# Side-chain preferences of a minibinder for an Escherichia coli RHS repeat protein

The starting design is a helical minibinder of 77 residues that lies across the strands and loops of an RHS repeat domain-containing protein from Escherichia coli.

Starting design: DEEEDEEYERLADKFVELVRKEFGIDESEVKKLLEIIENGGPEDFDIKVKEVVRKIPDQKVRNKALNLAILLYIIKN

Target, possibly a single domain of the protein: DPLQQNTRYQYDRHGQVVQITDARGGNKYLQWNEDGQLTRHTDCSGSQTTWFYDERTRLIRMTDAQSHSTRYGYDDNGHLVEVILADGRTAHYQPDAAG

Predicted structure:
Amino acid sequence: DPLQQNTRYQYDRHGQVVQITDARGGNKYLQWNEDGQLTRHTDCSGSQTTWFYDERTRLIRMTDAQSHSTRYGYDDNGHLVEVILADGRTAHYQPDAAG
Amino acid sequence: DEEEDEEYERLADKFVELVRKEFGIDESEVKKLLEIIENGGPEDFDIKVKEVVRKIPDQKVRNKALNLAILLYIIKN
């Protein structure tokens, strides 16, 4: 944009980005939880992606704009060991033998 | 578009720092991740960026790296 239209950012009182306005004037909105983790994104069309965390602040579910959810499972050491896709397909990961 | 986005660059630098620190991967590998974030589609983002970030052993660092990767992707897409 020849005038001065750049990507603009707005922040909450904690310094986290809560709104992004692109050069074309489209707005994207972001929400954060008390632990500083991203919980929701709303794009320019109003479509939303949501992230859910457990009490140990680990990502346990992401729900995309088509309402398809991905779930994340962890072992006792906090390593990601399972990803379950919206269609039921599952990826399993072995923790490193060395840790 | 072609203008320097200082905030994007600061966030990208933070992401690079977190990933390099935790994995010890060299700068060229991290630049490939940023390239995927900036120019790749959602499938590339899910597969390649999440795969690297999920290997970070420290939960708090992993969460920050993932949040930064997602934010960078949102800014560019």

Binder helix 4 supplies much of the interface, resting Leu66, Ile70 and Ile74 on largely nonpolar and aromatic target side chains. Helix 3 reaches target Tyr72, Leu80 and Tyr93, while the binder's N-terminal region meets target Tyr9 and Tyr11. All structures and effects described here come from computation, not experiment. Each mutant is made from, and compared with, the best design so far, termed the working design.

## 1. Val30→Ile + Pro42→Leu + Arg54→Ala

Binder Val30 and Pro42 make no lasting target contact, while Arg54 lies against target Leu80 and Tyr93. If these edits are applied, binding is predicted to go up, and the mutant becomes the working design. Leu42 reaches target Met62, Ala54 retains Leu80, and Ile30 stays off the interface. The added hydrophobic contact may help, but no edit can be credited alone.

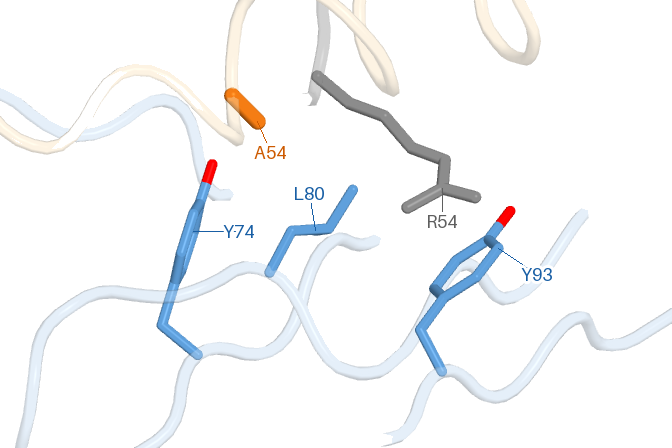
Arg54→Ala, with the old side chain gray, the new one orange, and target Tyr74, Leu80 and Tyr93 blue. Only one of the repeated predictions is pictured each time, with dashes for its possible hydrogen bonds; the text follows the consensus of the predictions, so the two can differ.

## 2. Ile74→Asp

Binder Ile74 touches target Leu30 and His41, and its backbone hydrogen-bonds to target Lys28. Computed for this edit: far weaker binding. The mutant cannot be placed reliably on the target, plausibly because a carboxylate is costly to bury on a surface suited to hydrocarbon.

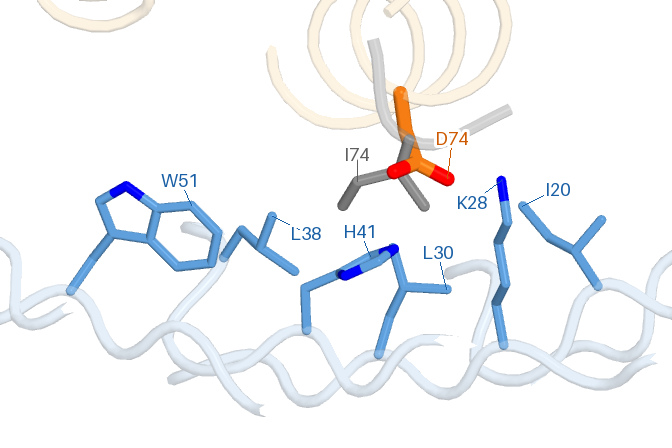
Ile74→Asp near target Lys28, Leu30 and His41.

## 3. Asp1→Pro + Glu4→Tyr + Lys64→Arg

Of these binder residues, only Glu4 reaches the target, grazing Asn6. The prediction is a probable wash, and the edits are not kept. None of the replacements holds a target contact, which may explain the indifference.

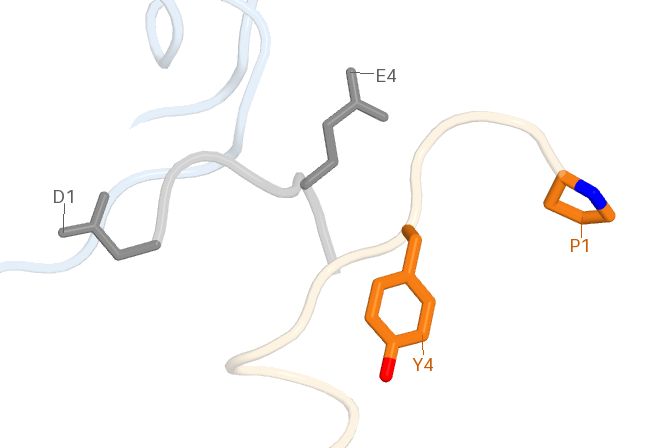
Glu4→Tyr and Asp1→Pro, with the old binder overlaid on the new pose.

## 4. Glu4→Tyr

Binder Glu4, in glancing contact with target Asn6, now changes alone. With this edit, binding is expected to stay flat, and glutamate remains. The tyrosine also only brushes Asn6, apparently finding no surface on which to bury its ring.

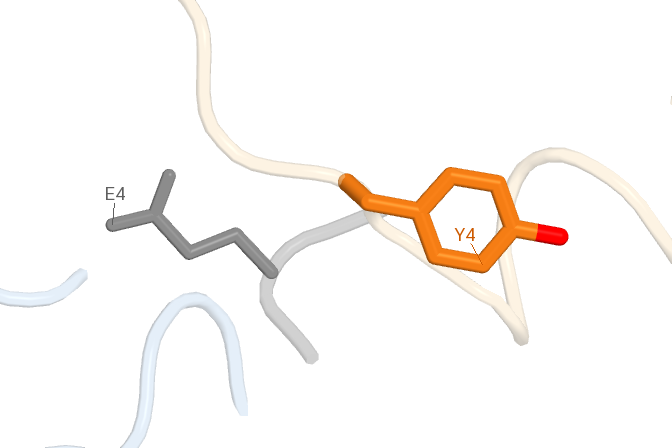
Glu4→Tyr, with the old binder overlaid on the new pose.

## 5. Asp46→Tyr + Glu51→Val

On helix 3, Asp46 hydrogen-bonds to target Tyr72, and Glu51 leans on target Tyr93. Computed for the pair: essentially unaltered binding, so neither is adopted. Tyr46 hydrogen-bonds to target Trp51 and lies among Trp51, Leu59, Met62 and Tyr72, while Val51 retains Tyr93. The broader contact brings no evident benefit.

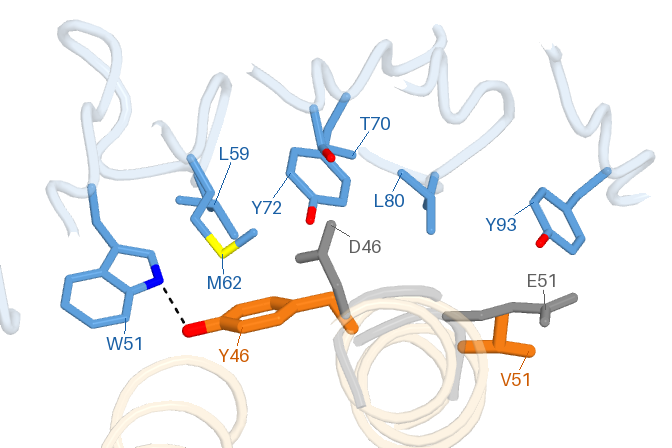
Asp46→Tyr + Glu51→Val near target Trp51, Leu59, Met62, Tyr72 and Tyr93.

## 6. Glu7→Phe + Glu43→Lys

Binder Glu7 touches target Tyr9 and hydrogen-bonds to Tyr11; binder Glu43 touches target Leu85 and forms a salt bridge with Arg89. The prediction is a probable severe impairment. No dependable bound arrangement emerges. Lys43 may repel Arg89, and phenylalanine cannot keep the bond to Tyr11, but the effects are not separated.

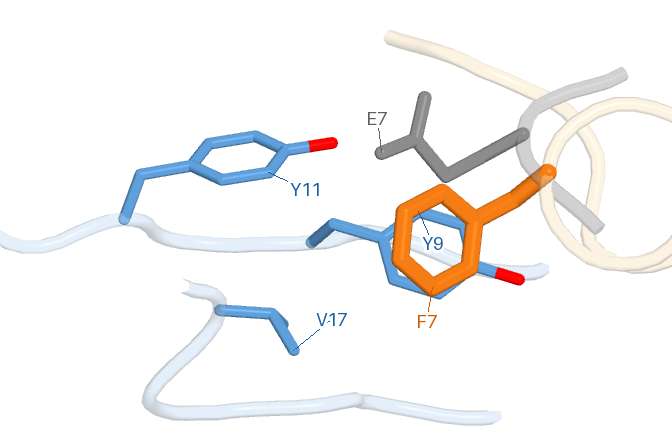
Glu7→Phe near target Tyr9, Tyr11 and Val17.

## 7. Ile70→Leu

Ile70, on helix 4, sits against target Leu38 and Trp51. If leucine replaces it, binding is predicted to rise, and the edit joins the working design. Leu70 has the same partners, so the contacts alone do not explain the gain. Moving the branch away from the backbone may improve the fit, and leucine generally suits a helix better.

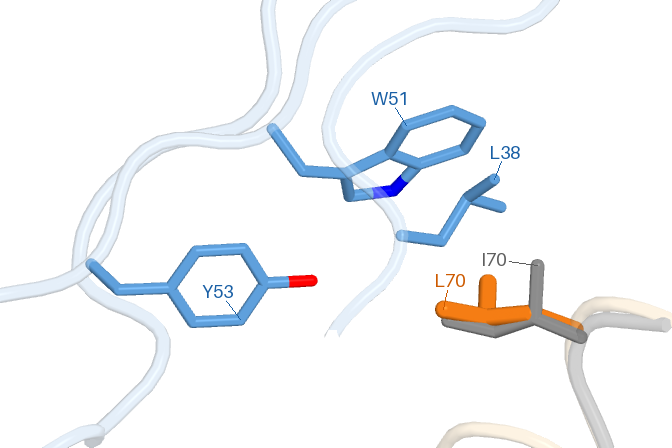
Ile70→Leu near target Leu38, Trp51 and Tyr53.

## 8. Asp5→Asn + Glu7→Tyr + Ile47→Met

Binder Asp5 and Glu7 both touch target Tyr9 and hydrogen-bond to Tyr9 and Tyr11, respectively; the Ile47 backbone bonds to target Tyr93. Computed for this mutant: weaker binding. Asn5 merely grazes target Gln5, Tyr7 meets target Tyr9, Tyr11 and Val17, and Met47 meets target Val83 and Ala91. Binder Glu4 also settles against target Thr7 and Arg8. The new packing apparently fails to repay the lost hydrogen bonds.

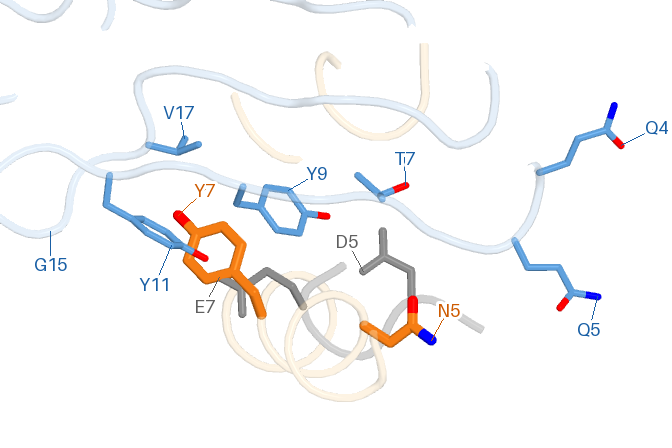
Glu7→Tyr and Asp5→Asn near target Gln5, Tyr9, Tyr11 and Val17.

## 9. Gln59→Asp

Gln59, on helix 4, hydrogen-bonds to target Thr57 and the backbone of Arg56. This edit is modelled as a probable wash and is set aside. Asp59 holds no target contact, suggesting that those bonds contribute little.

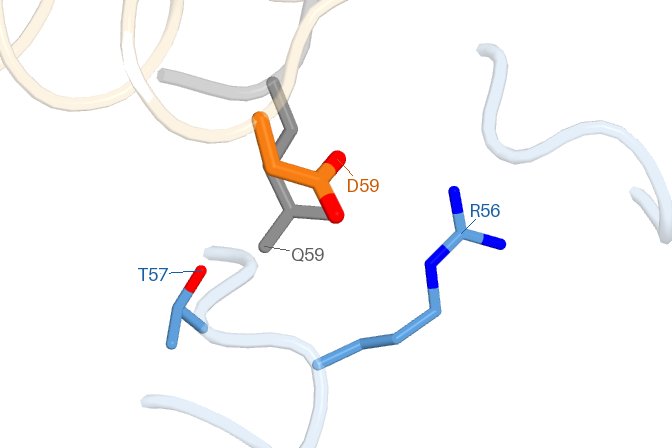
Gln59→Asp near target Arg56 and Thr57.

## 10. Glu6→His

Glu6, on helix 1, has no persistent target partner. If histidine is introduced, binding is predicted to go down. His6 has no partner either, but neighbouring Asp5 loses its hydrogen bond and packing with target Tyr9, so the harm may be indirect.

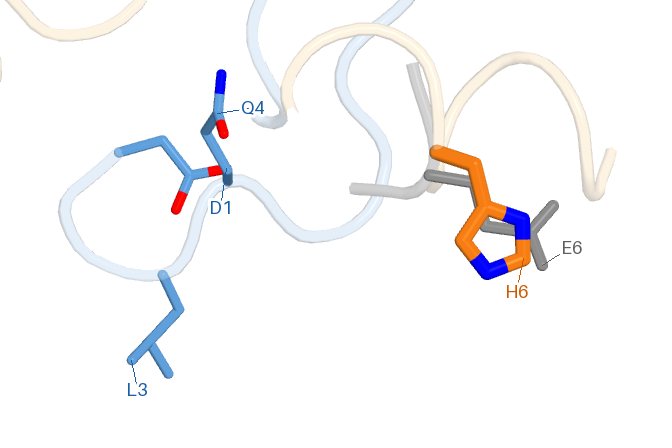
Glu6→His near target Asp1, Leu3 and Gln4.

## 11. Glu3→Asp

Glu3, in the binder's N-terminal loop, rests on target Asn6. The computed verdict is a probable wash, and Glu3 stays. The shorter aspartate gives up that contact, which therefore seems dispensable.

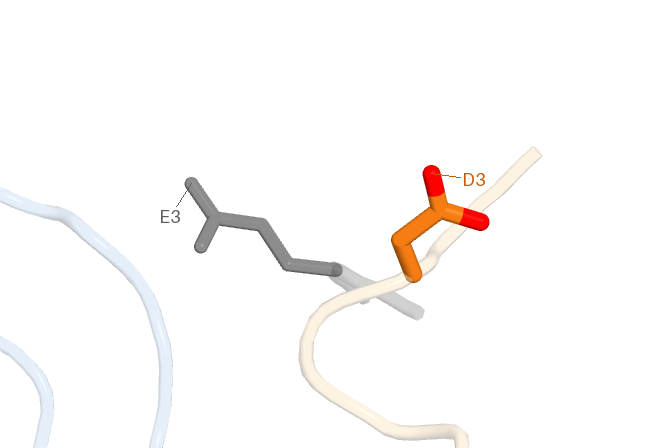
Glu3→Asp, with the old binder overlaid on the new pose.

## 12. Glu2→Asn + Arg62→Lys

Binder Glu2 has no regular target contact, and Arg62 only skims target Gly78. Computed with both edits in place, binding goes up, and both are carried forward. Asn2 remains free, whereas Lys62 hydrogen-bonds to the Gly78 backbone; binder Gln59 loses its bond to target Thr57. Lysine may fit this loop better, although its effect is not isolated.

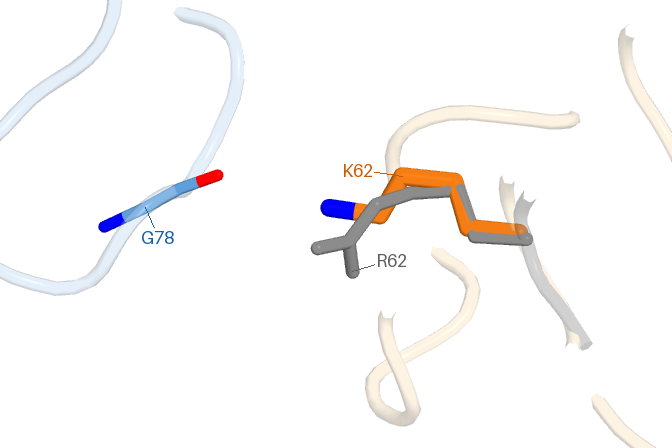
Arg62→Lys near target Gly78.

## 13. Asp46→Trp

Binder Asp46 hydrogen-bonds to target Tyr72. If tryptophan takes its place, binding is expected to fall. Trp46 lies against target Leu59, Met62 and Tyr72, and binder Lys50 and Ile74 pick up target Leu80 and Leu30, respectively. However, binder Glu43 loses target Leu85 and Arg89, and Ile47 loses its backbone bond to target Tyr93. The indole, bulkier than the tyrosine tolerated in mutant 5, may displace helix 3.

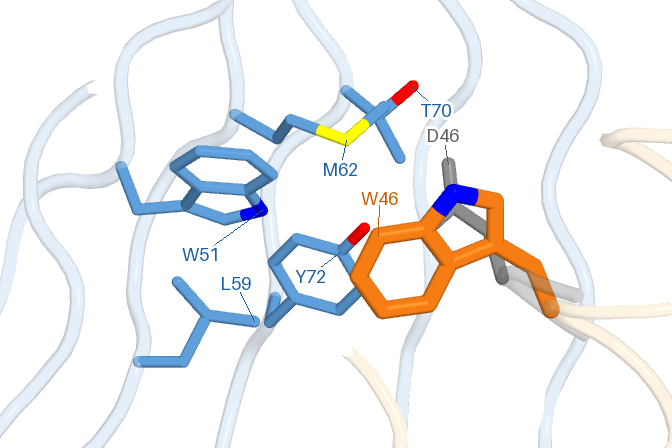
Asp46→Trp near target Leu59, Met62 and Tyr72.

## 14. Ile74→Glu + Ile75→Val

Binder Ile74 touches target His41 and bonds through its backbone to Lys28, while Ile75 rests on target Tyr9. Computed for the pair: much weaker binding. The resulting complex is too uncertain to read contacts from. The parallel with Ile74→Asp implicates negative charge at position 74, though Val75 may contribute.

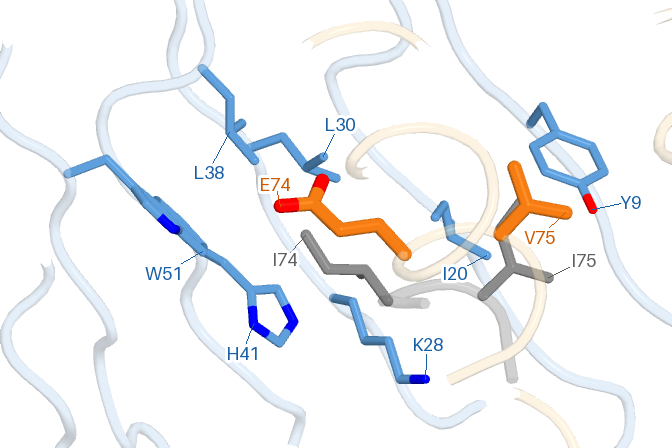
Ile74→Glu + Ile75→Val, overlaid on the earlier design's pose, near target Tyr9, Lys28, Leu30 and His41.

## 15. Lys50→Met

Lys50, on helix 3, lies against target Leu59 and Tyr72 and hydrogen-bonds to the latter. The prediction is a probable large improvement, and Met50 enters the working design. It retains both partners without the hydrogen bond, while binder Asp46 gains a bond to target Thr70 and packing against Thr70 and Tyr72. Methionine likely fills this hydrophobic site without the cost of stripping water from a charged amine.

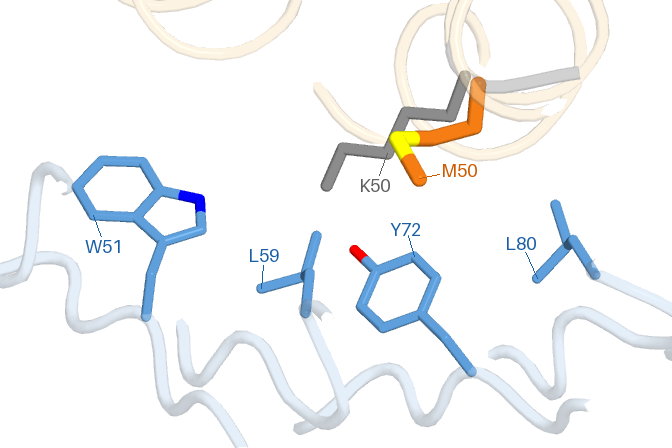
Lys50→Met near target Trp51, Leu59, Tyr72 and Leu80.

## 16. Asp1→Asn + Asp46→Ser

Binder Asp1 has no stable target contact, whereas Asp46 touches and hydrogen-bonds to target Thr70 and Tyr72. If both change, binding is predicted to stay level, and the working design stands. Asn1 stays free, and Ser46 keeps only packing against Thr70. Binder Glu51 replaces Ile47 in bonding to target Tyr93, and Ile74 regains target Leu30; these adjustments may offset the losses.

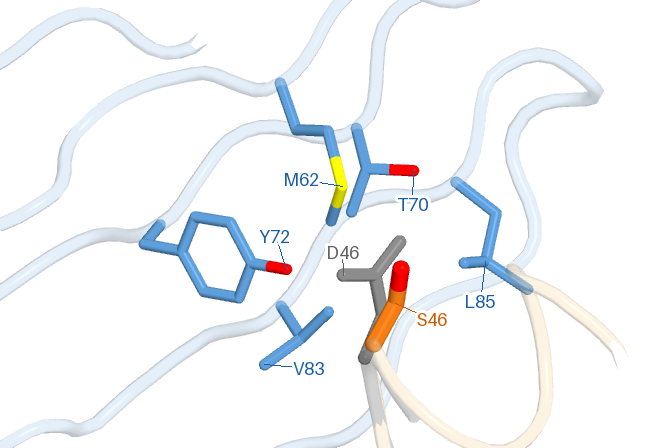
Asp46→Ser near target Met62, Thr70 and Tyr72.

## 17. Val52→Ile

Val52, on helix 3, does not consistently touch the target. This edit is computed to be a probable wash and is not retained. Ile52 also stays off the interface, so its extra carbon presumably matters little.

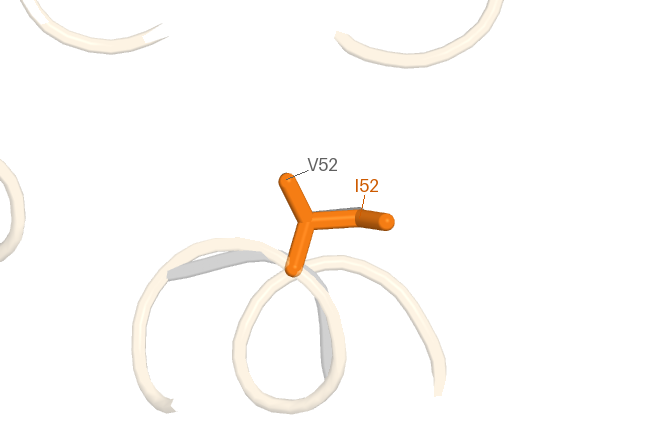
Val52→Ile in the binder.

## The final design and what the target favors

The best design overall carries Glu2→Asn + Val30→Ile + Pro42→Leu + Lys50→Met + Arg54→Ala + Arg62→Lys + Ile70→Leu. Its interface is modelled with confidence, and it is predicted to bind far better than the starting design.

Final design: DNEEDEEYERLADKFVELVRKEFGIDESEIKKLLEIIENGGLEDFDIKVMEVVAKIPDQKVKNKALNLALLLYIIKN

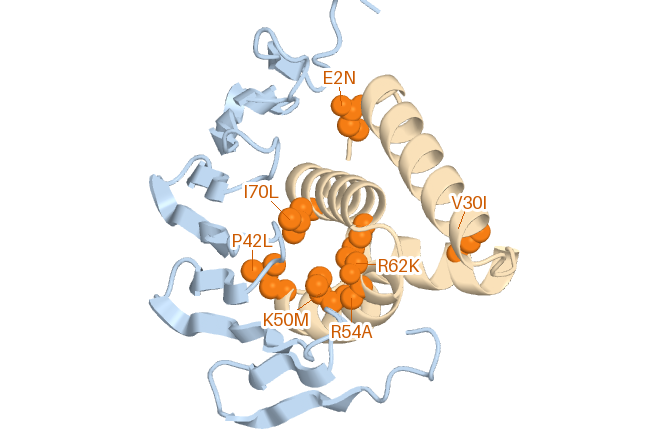
The final complex, with the target pale blue, the binder pale orange, and side chains that differ from the start as orange spheres.

The predictions favor a nonpolar centre on binder helices 3 and 4. The clearest gains are methionine at 50, against target Leu59 and Tyr72, and leucine at 70, against target Leu38 and Trp51. Binder Leu42, Ala54, Leu66, Ile74 and Ile75 extend this surface.

Around that centre, they favor keeping polar partners: binder Asp5 and Glu7 with target Tyr9 and Tyr11, and binder Glu43 with target Arg89, although the evidence is indirect or comes from combined edits. Binder Asn63 and Asn67 bond to target loop backbones but are untested. Binder Lys62 accompanies a gain, yet its bond to target Gly78 does not persist in the final complex.

The predictions disfavor an acidic residue at binder position 74, tryptophan at 46, histidine at 6, and the tested combinations with an aromatic residue at 7. Position 46 otherwise appears tolerant, and the edits tried at 1, 3, 4, 52, 59 and 64 offer little.